# Editing a minibinder against GDP-mannose 4,6-dehydratase

The target was GDP-mannose 4,6-dehydratase.

Target sequence: MFQDVLELGNLNAERDWGFAGDYVRAMWQMLQQEQPDDYVIATGEKHTVREFTTLAFAHVDIHIQWVGEGLNEVGVDSSTGIVRVRVEPRYFRPAEVDLLVGDSSKARAQFNWEPSCSFQQLVQMMMDADLQSVSSER

Starting binder: MKTYRLKFQRGQNYVYDDEVVQKYLDQAKDDPKMERKLEKGIDALRDQNDEDDDEVEIEFVID

Predicted complex (target, then binder):
Amino acid sequence: MFQDVLELGNLNAERDWGFAGDYVRAMWQMLQQEQPDDYVIATGEKHTVREFTTLAFAHVDIHIQWVGEGLNEVGVDSSTGIVRVRVEPRYFRPAEVDLLVGDSSKARAQFNWEPSCSFQQLVQMMMDADLQSVSSER
Amino acid sequence: MKTYRLKFQRGQNYVYDDEVVQKYLDQAKDDPKMERKLEKGIDALRDQNDEDDDEVEIEFVID
């Protein structure tokens, strides 16, 4: 990582964050069914980039206070006053803000599929691997 | 021919645990057709990051 301040796109953009193991399990379970069918697989939750970023920094004991709004919003370490996050206009994509969460009720009903991880656990896993992917809407 | 489709909403991000993914590949290791289908599904899951569509679709074909 060569960045001193994390540059992100639209902090209000919402995504469904999933554990890949759960999705591979859905593939396995679907292939065990006698009747072929189409399934939507999603956690049923959406979270903003701001929420993800807040939890990601908290994992390393940096507590973000969000100041300002829109393109001027910054994330500040509340204990030091150091700016840790800013919005980069090049990465800002307002059209993605309205993404709907997929409805996995068919998979739930057919083969009892459910996500196995909380959003907080997913953030912890990603922080243990690499935070870099959080910032990309490119 | 039977066809199964797994669909993902655009904007999904995935966290991987190789041990969990390998567990399901191991369950399929005695069925080479199943193993190849799971491998293709896993690869498609890893490759979806640049999708502009509302859905990313993985198709499984059963002979």

All structures and binding outcomes here were predicted by computer, not measured.

## 1. Y14R, Y16H, V20L

In the starting binder, Y14 on strand 2 lay against target Y23, loop residue Y16 against target A20, and V20 on helix 1 against target F19. The model's output for these edits was impaired binding.

The mutant could not be placed reliably on the target, so there were no new contacts to read. Putting more polar side chains on a largely nonpolar patch may have been the problem. The starting design remained the current lead.

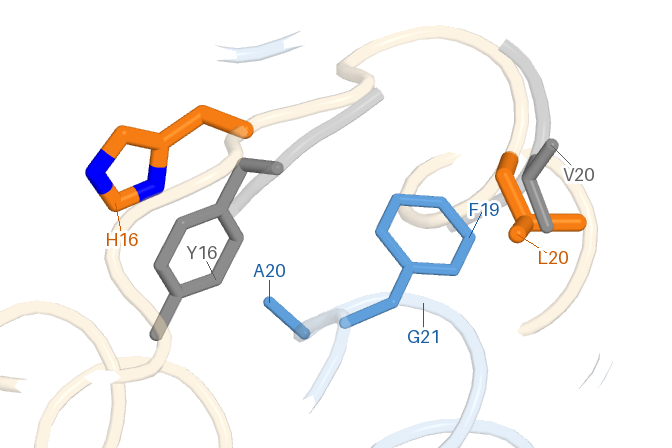
V20L and Y16H near target F19, A20 and G21, with old side chains in gray, new ones in orange and target residues in blue. The close-ups each come from a single predicted structure, whose polar contacts are dashed; the text counts only contacts that most of the models share.

## 2. L6M, N13R

L6 on strand 1 touched target M27, M30 and I41. N13 on strand 2 made backbone hydrogen bonds with target D16 and G18 and leaned on W17. Here's what the pair did to this binder: it raised predicted affinity.

M6 kept the old contacts and also reached target Y23 and A26, while binder K7 settled against target D38 and V40. R13 preserved the backbone pairing and touched target R15, despite their like charges. Flexible methionine may have filled the hydrophobic pocket better, though neither edit was tested alone. Both were carried forward.

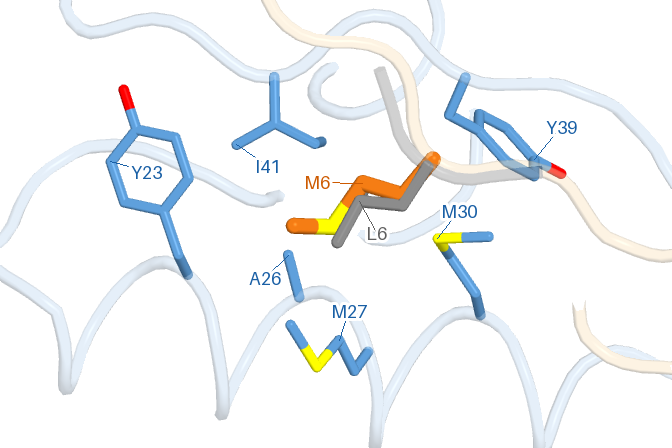
L6M among target Y23, A26, M27, M30, Y39 and I41.

## 3. K7H, F60L

K7 on strand 1 paired with the backbone of target Y39 and I41 and touched D38 and V40. F60 on strand 3 covered target M27, M30 and L31. When both edits were introduced, the modelled complex was weaker than the current lead's.

H7 kept the pairing but shifted its packing from target D38 to Y39. L60 lost target M30, although binder I62 picked up target L31. Leucine was plausibly too small for the patch the ring had covered. The mutant was dropped.

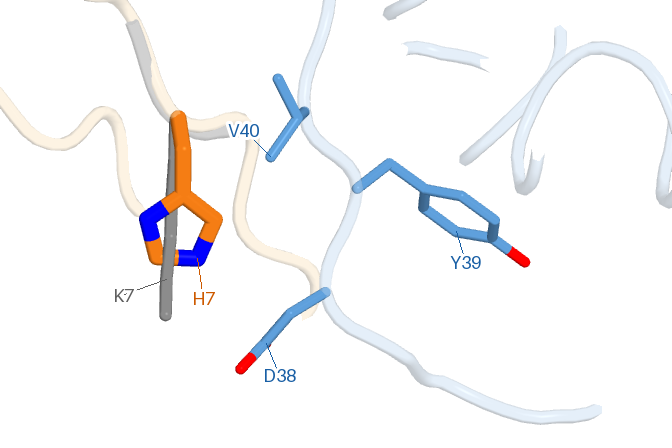
K7H beside target D38, Y39 and V40.

## 4. Q9L, R10K, F60L

In the loop after strand 1, Q9 rested on target G102 and R10 only grazed target L99, while F60 covered target M27, M30 and L31. The predicted binding verdict on this trio: worsened.

L9 still met target G102, K10 had no lasting partner, and L60 kept just a glancing contact with target M27. A second setback involving F60L suggested that the aromatic ring mattered, without proving it. The current lead stayed.

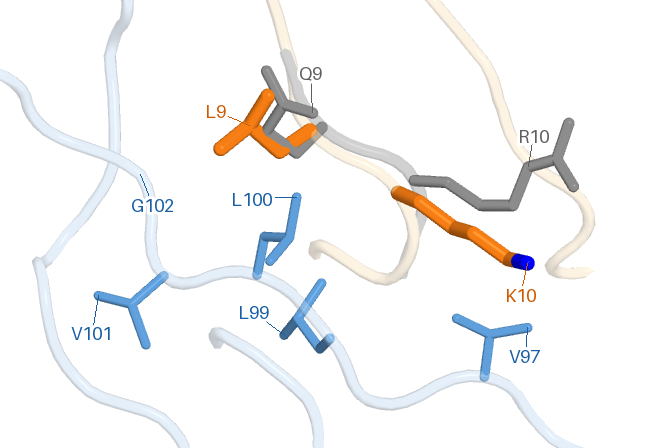
Q9L and R10K near target V97, L99, L100, V101 and G102.

## 5. Y4F, Y16M, L38M

Y4 on strand 1 nestled among target M30, L31, Q35 and P36 and hydrogen-bonded to the Q33 backbone. Binder Y16 touched target A20, and L38 on helix 2 met target M27 and W28. For this mutant, the model returned impaired binding.

Both methionines kept their predecessors' partners, and binder V20 gained target G21. F4 stayed in place but had no hydroxyl for the hydrogen bond, which may explain the decline. None of the edits was kept.

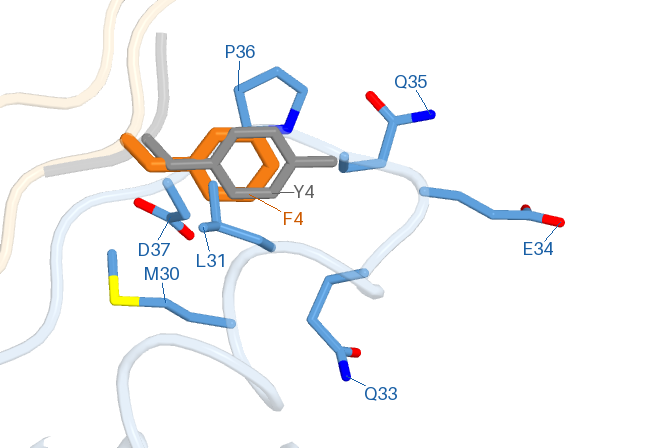
Y4F among target M30, L31, Q33, Q35 and P36.

## 6. R10Y, Q27W

Loop residue R10 brushed target L99, and Q27 on helix 1 lay against target W28. What these edits did was lower predicted affinity.

Y10 found no stable contact. W27 touched target R25 as well as W28, and binder D52 gained a salt bridge to target R93. The contacts did not explain the result, and the pair was discarded.

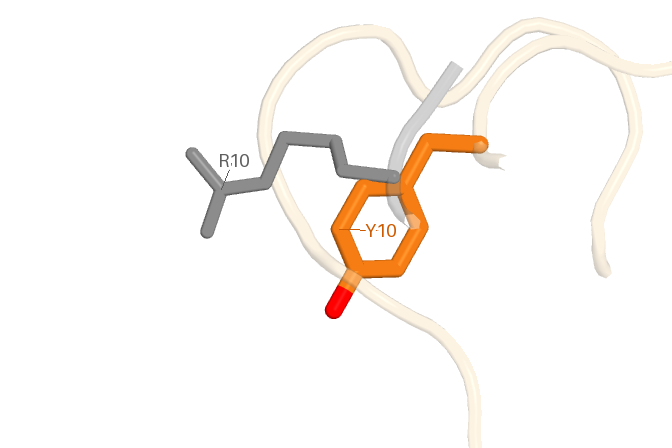
R10Y, with no target residue near enough to be shown.

## 7. K7R, V20I

The K7 side chain ran along target D38 and V40, and binder V20 sat against target F19. With these conservative edits in place, the computed complex was weaker.

R7 held the backbone pairing but let go of target D38, and I20 still touched target F19. Binder L45 also lost target Y23. The bulkier side chains may have nudged the fit out of place. The current lead was unchanged.

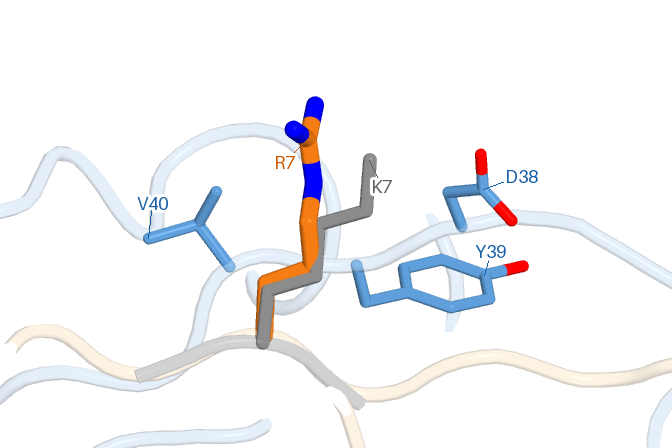
K7R alongside target D38, Y39 and V40.

## 8. Y4L, M34I

Y4 supplied ring packing and the hydrogen bond to target Q33, while M34 on helix 2 spanned target W28 and L31. The verdict on predicted binding: worsened.

L4 reached target D37 but lost Q35 and the Q33 bond. I34 no longer met target L31, and binder F60 came off target M30. Shorter, branched side chains probably covered this end of the target helix less well. Both edits were left behind.

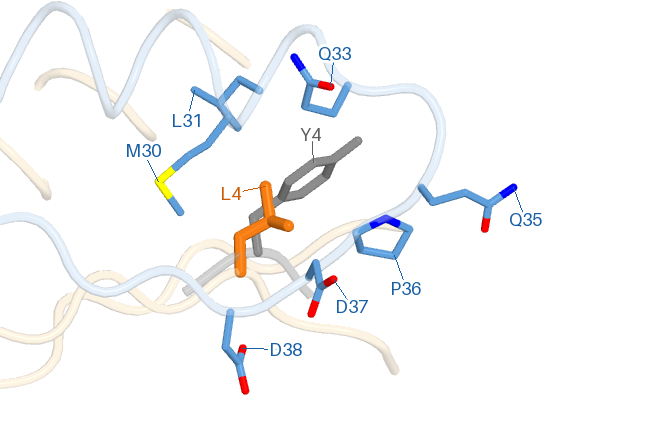
Y4L near target M30, L31, Q33, Q35, P36 and D37.

## 9. V21W, Y24I

On helix 1, V21 scarcely reached target V24, while binder Y24 lay over target V24 and R25. The model's answer for this pair was impaired binding.

W21 made fuller contact with target V24, and I24 added target G21 to the old partners. Nothing in those contacts accounted for the decline, a reminder that touching more residues need not mean fitting better. The current lead held.

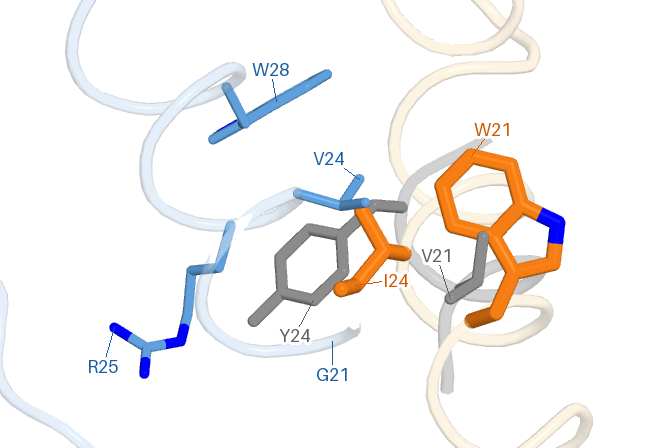
Y24I and V21W facing target G21, V24, R25 and W28.

## 10. R10K, Y14F, Y16W

R10 skimmed target L99, Y14 touched target A20 and Y23, and Y16 rested on target A20. The effect of the three edits on this binder was higher predicted affinity.

K10 reached target V97, while F14 and W16 kept the same partners. Binder Q12 moved its hydrogen bond from the backbone of target I41 to that of D16 and gained contact with target Y23, which binder F8 largely gave up. Unlike mutant 1, this one kept hydrophobic rings at 14 and 16, which probably suited the surface around target A20. No edit could be credited alone, and all three entered the current lead.

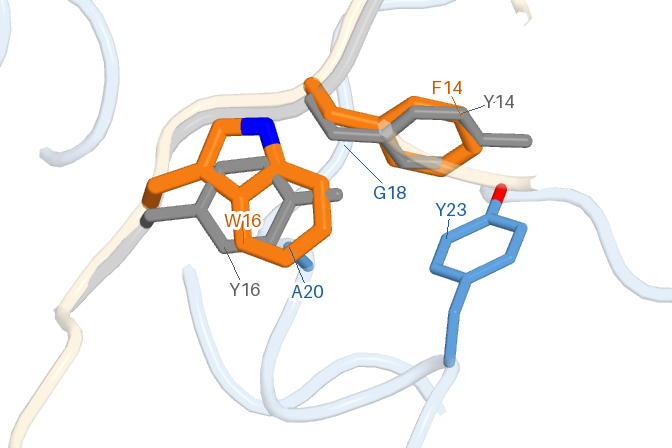
Y14F and Y16W beside target G18, A20 and Y23.

## 11. F14Y, Q27V, G41Y

F14 lay on target A20 and Y23, Q27 met target W28, and G41 on helix 2 was just within reach of target M27. Once these edits were made, the predicted complex was far weaker.

The model gave no dependable arrangement for the complex. Tyrosine at 14 had been compatible with earlier leads, so suspicion fell more on the other edits. A large ring replacing glycine could have crowded the interface, and valine is a relatively poor helix former. The mutant was rejected.

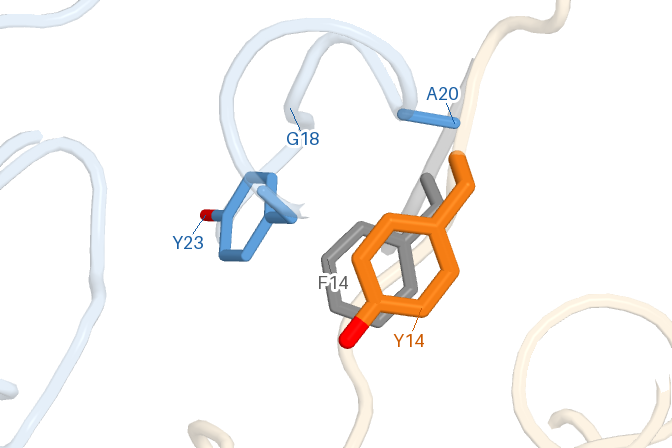
F14Y near target G18, A20 and Y23.

## 12. Q9K, Q27L

In the current lead, loop residue Q9 hydrogen-bonded to the backbone of target L100, and Q27 leaned on target W28. The computed binding verdict: about steady.

K9 traded the hydrogen bond for contact with target G102, and L27 stayed on target W28. Neither glutamine seemed essential, but the edits offered no clear gain and were not adopted.

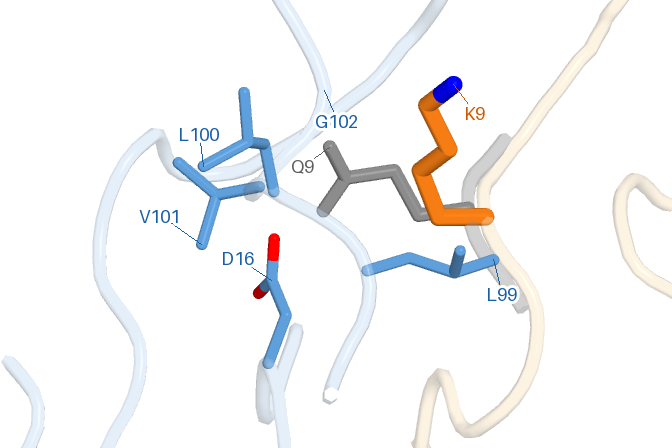
Q9K with target D16, L99, L100, V101 and G102.

## 13. I42K, L45F

On helix 2, I42 touched target V24 and L45 touched target M27. The model reported essentially unaltered binding for this pair.

K42 still met target V24, presumably through its hydrocarbon stem, and F45 spread onto target A20 and Y23. Elsewhere, binder K2 gained a hydrogen bond to the target E34 backbone, but binder Q12 lost its bonds to target D16. Gains and losses may have cancelled, and the current lead stayed.

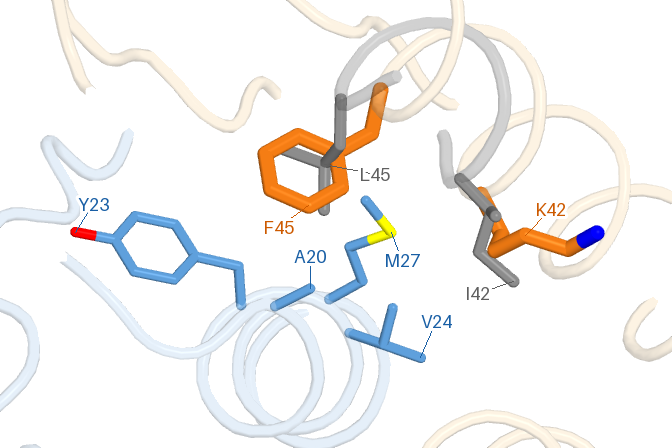
L45F and I42K opposite target A20, Y23, V24 and M27.

## 14. G11R, Q12M

Loop residue G11 lightly touched target R15 and D16, while Q12 on strand 2 hydrogen-bonded to target D16 and Y23. Here's what the edits did: they left predicted affinity roughly unchanged.

R11 formed a salt bridge with target E96, paired with the D16 backbone and touched R15 and L99. M12 remained against target D16 and Y23 without hydrogen bonds. The new polar contacts perhaps made up for the lost ones. Neither edit went forward.

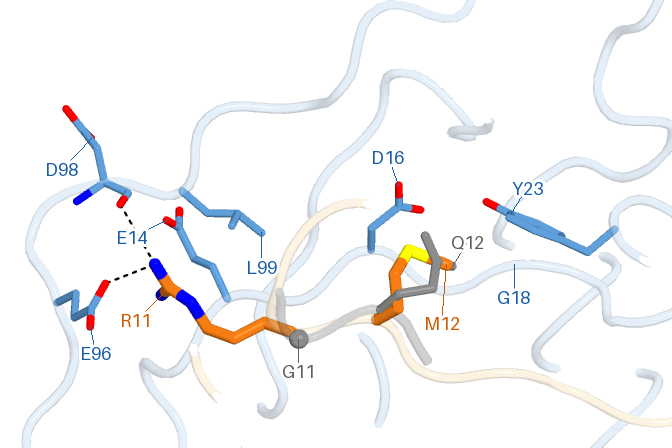
Q12M and G11R among target D16, Y23, E96 and L99.

## 15. R5K, V15L

R5 on strand 1 paired with the backbone of target D37 and Y39 and formed a salt bridge with D38. V15 on strand 2 paired with target G18 and A20 and touched L122 and M125. When these edits went in, the modelled complex was weaker.

K5 lost the salt bridge and the pairing with target D37, while L15 added target F19 and M126. Binder Y4 also lost its bond to target Q33, as did Q12 to the target D16 backbone. The extra hydrophobic contact apparently did not repay these polar losses, and the mutant was set aside.

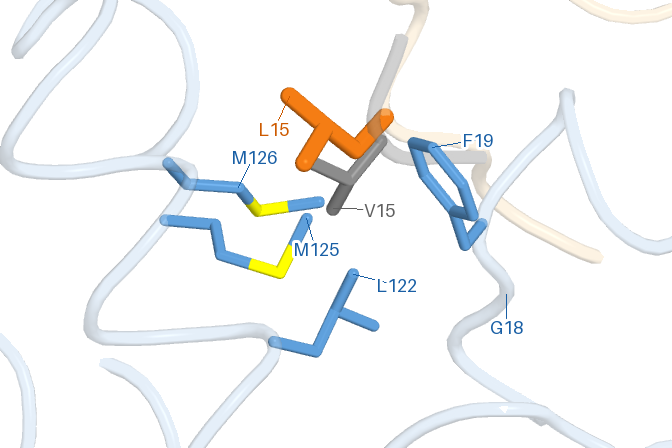
V15L near target G18, F19, L122, M125 and M126.

## 16. A28K, L45F

A28 on helix 1 made only marginal contact with target W28, and L45 sat on target M27. The binding verdict from the model: more or less steady.

K28 reached target W28, and F45 again added target A20 and Y23. However, binder L38 lost target W28 and binder Q12 stopped packing against target Y23. As in mutant 13, contacts seemed to be redistributed with little net benefit. The current lead was retained.

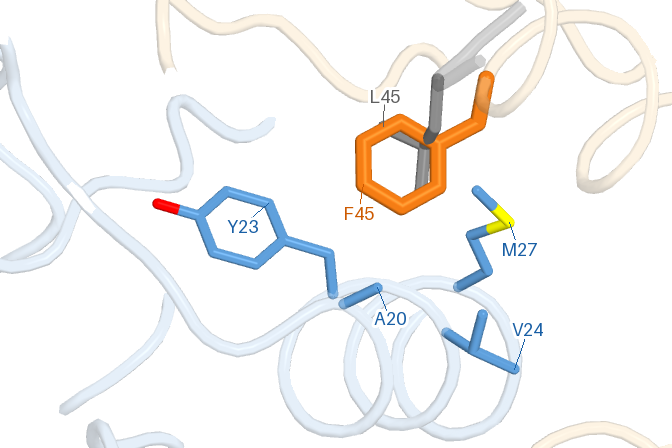
L45F beside target A20, Y23, V24 and M27.

## 17. K7H, F8L

On strand 1 of the current lead, K7 had a salt bridge to target D38 besides its backbone pairing, and F8 only brushed target Y23 and I41. The model's output for this pair was improved binding.

H7 kept the pairing, hydrogen-bonded to target D38 and lay along D38, Y39 and V40. L8 settled against target Y23, where the smaller side chain may have fitted more easily. K7H had also appeared in mutant 3, so either F60L was the liability there or histidine needed these newer surroundings. Both edits joined the current lead.

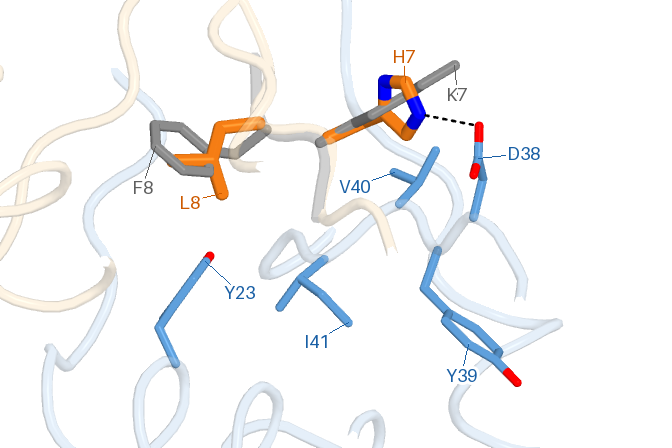
K7H and F8L with target Y23, D38, Y39, V40 and I41.

## 18. Q12R, M34G

Q12 hydrogen-bonded to target D16 and Y23, and M34 bridged target W28 and L31. Together, the edits lowered this binder's predicted affinity sharply.

R12 lost the hydrogen bonds and hardly reached target D16, while G34 kept only traces of the methionine's contacts. Binder H7 also came away from target D38. Arginine probably fitted the glutamine's niche poorly, and glycine both removed packing and may have loosened helix 2. The pair was discarded.

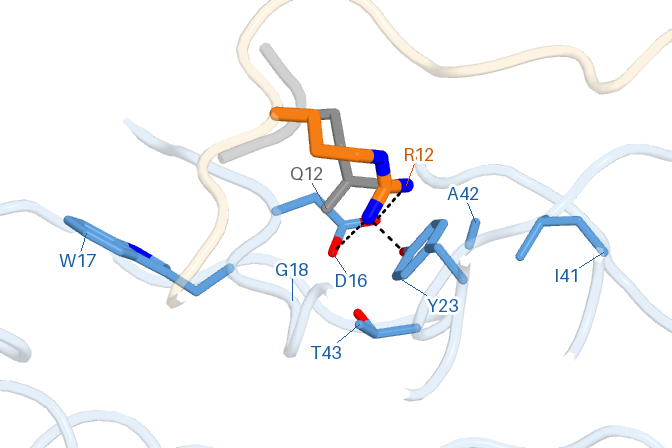
Q12R near target D16, W17, G18, Y23 and I41.

## 19. Q9L, M34K, D63N

Q9 rested on target G102, M34 touched target W28 and L31, and the C-terminal D63 had no lasting target partner. With all three edits introduced, the predicted complex was about as tight as before.

L9 stayed on target G102, and N63 remained unengaged. K34 kept both of the methionine's partners and added a hydrogen bond to the target L31 backbone. Set beside isoleucine and glycine, this suggested that a long, unbranched chain was what position 34 needed. The edits were not kept.

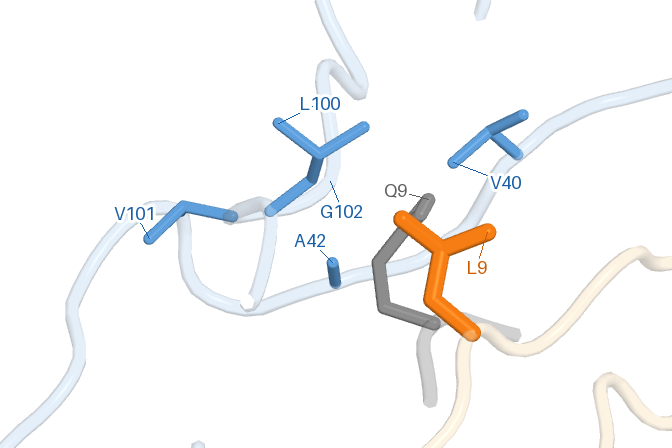
Q9L near target V40, A42, L100, V101 and G102.

## The resulting design

The best design overall was mutant 17, which carried L6M, K7H, F8L, R10K, N13R, Y14F and Y16W. It was predicted to bind far better than the starting binder, and its interface was modelled with confidence.

Final sequence: MKTYRMHLQKGQRFVWDDEVVQKYLDQAKDDPKMERKLEKGIDALRDQNDEDDDEVEIEFVID

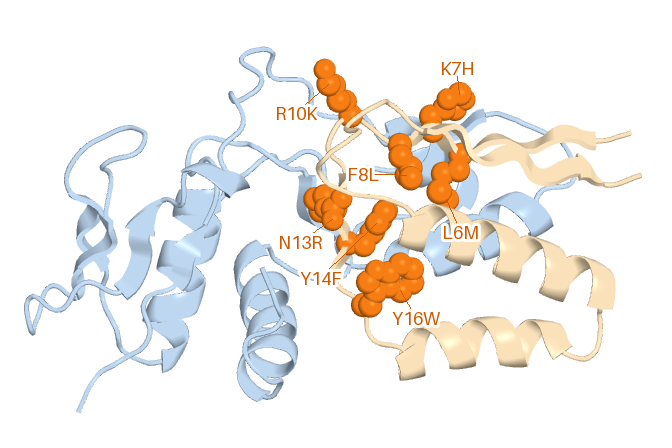
The whole final complex, with the target in pale blue, the binder in pale orange and side chains changed from the start as orange spheres.

## What this target wants from a binder

The predictions favored a binder anchored by backbone pairing: R5 and H7 along target D37, Y39 and I41, and R13 and V15 along target D16, G18 and A20. Well-placed polar side chains supported that frame. These were tyrosine at 4 for the target Q33 backbone, arginine at 5 and histidine at 7 for target D38, and glutamine at 12 for target D16 and Y23. Lysine at 10 ended up in a salt bridge with target E96.

Against the target helix from A20 to L31, the favored binder residues were methionine at 6, leucine at 8, hydrophobic aromatics at 14, 16 and 60, and a long, unbranched side chain at 34. Positions 9, 42, 45 and 63 accepted some substitutions with little predicted change.

Because the edits always came in groups, preferences at single positions remain inferences. With that caveat, the predictions argued against removing the hydroxyl at 4, shortening the side chains at 5, 34 or 60, placing arginine at 12 or 14, and putting a bulky ring at 41.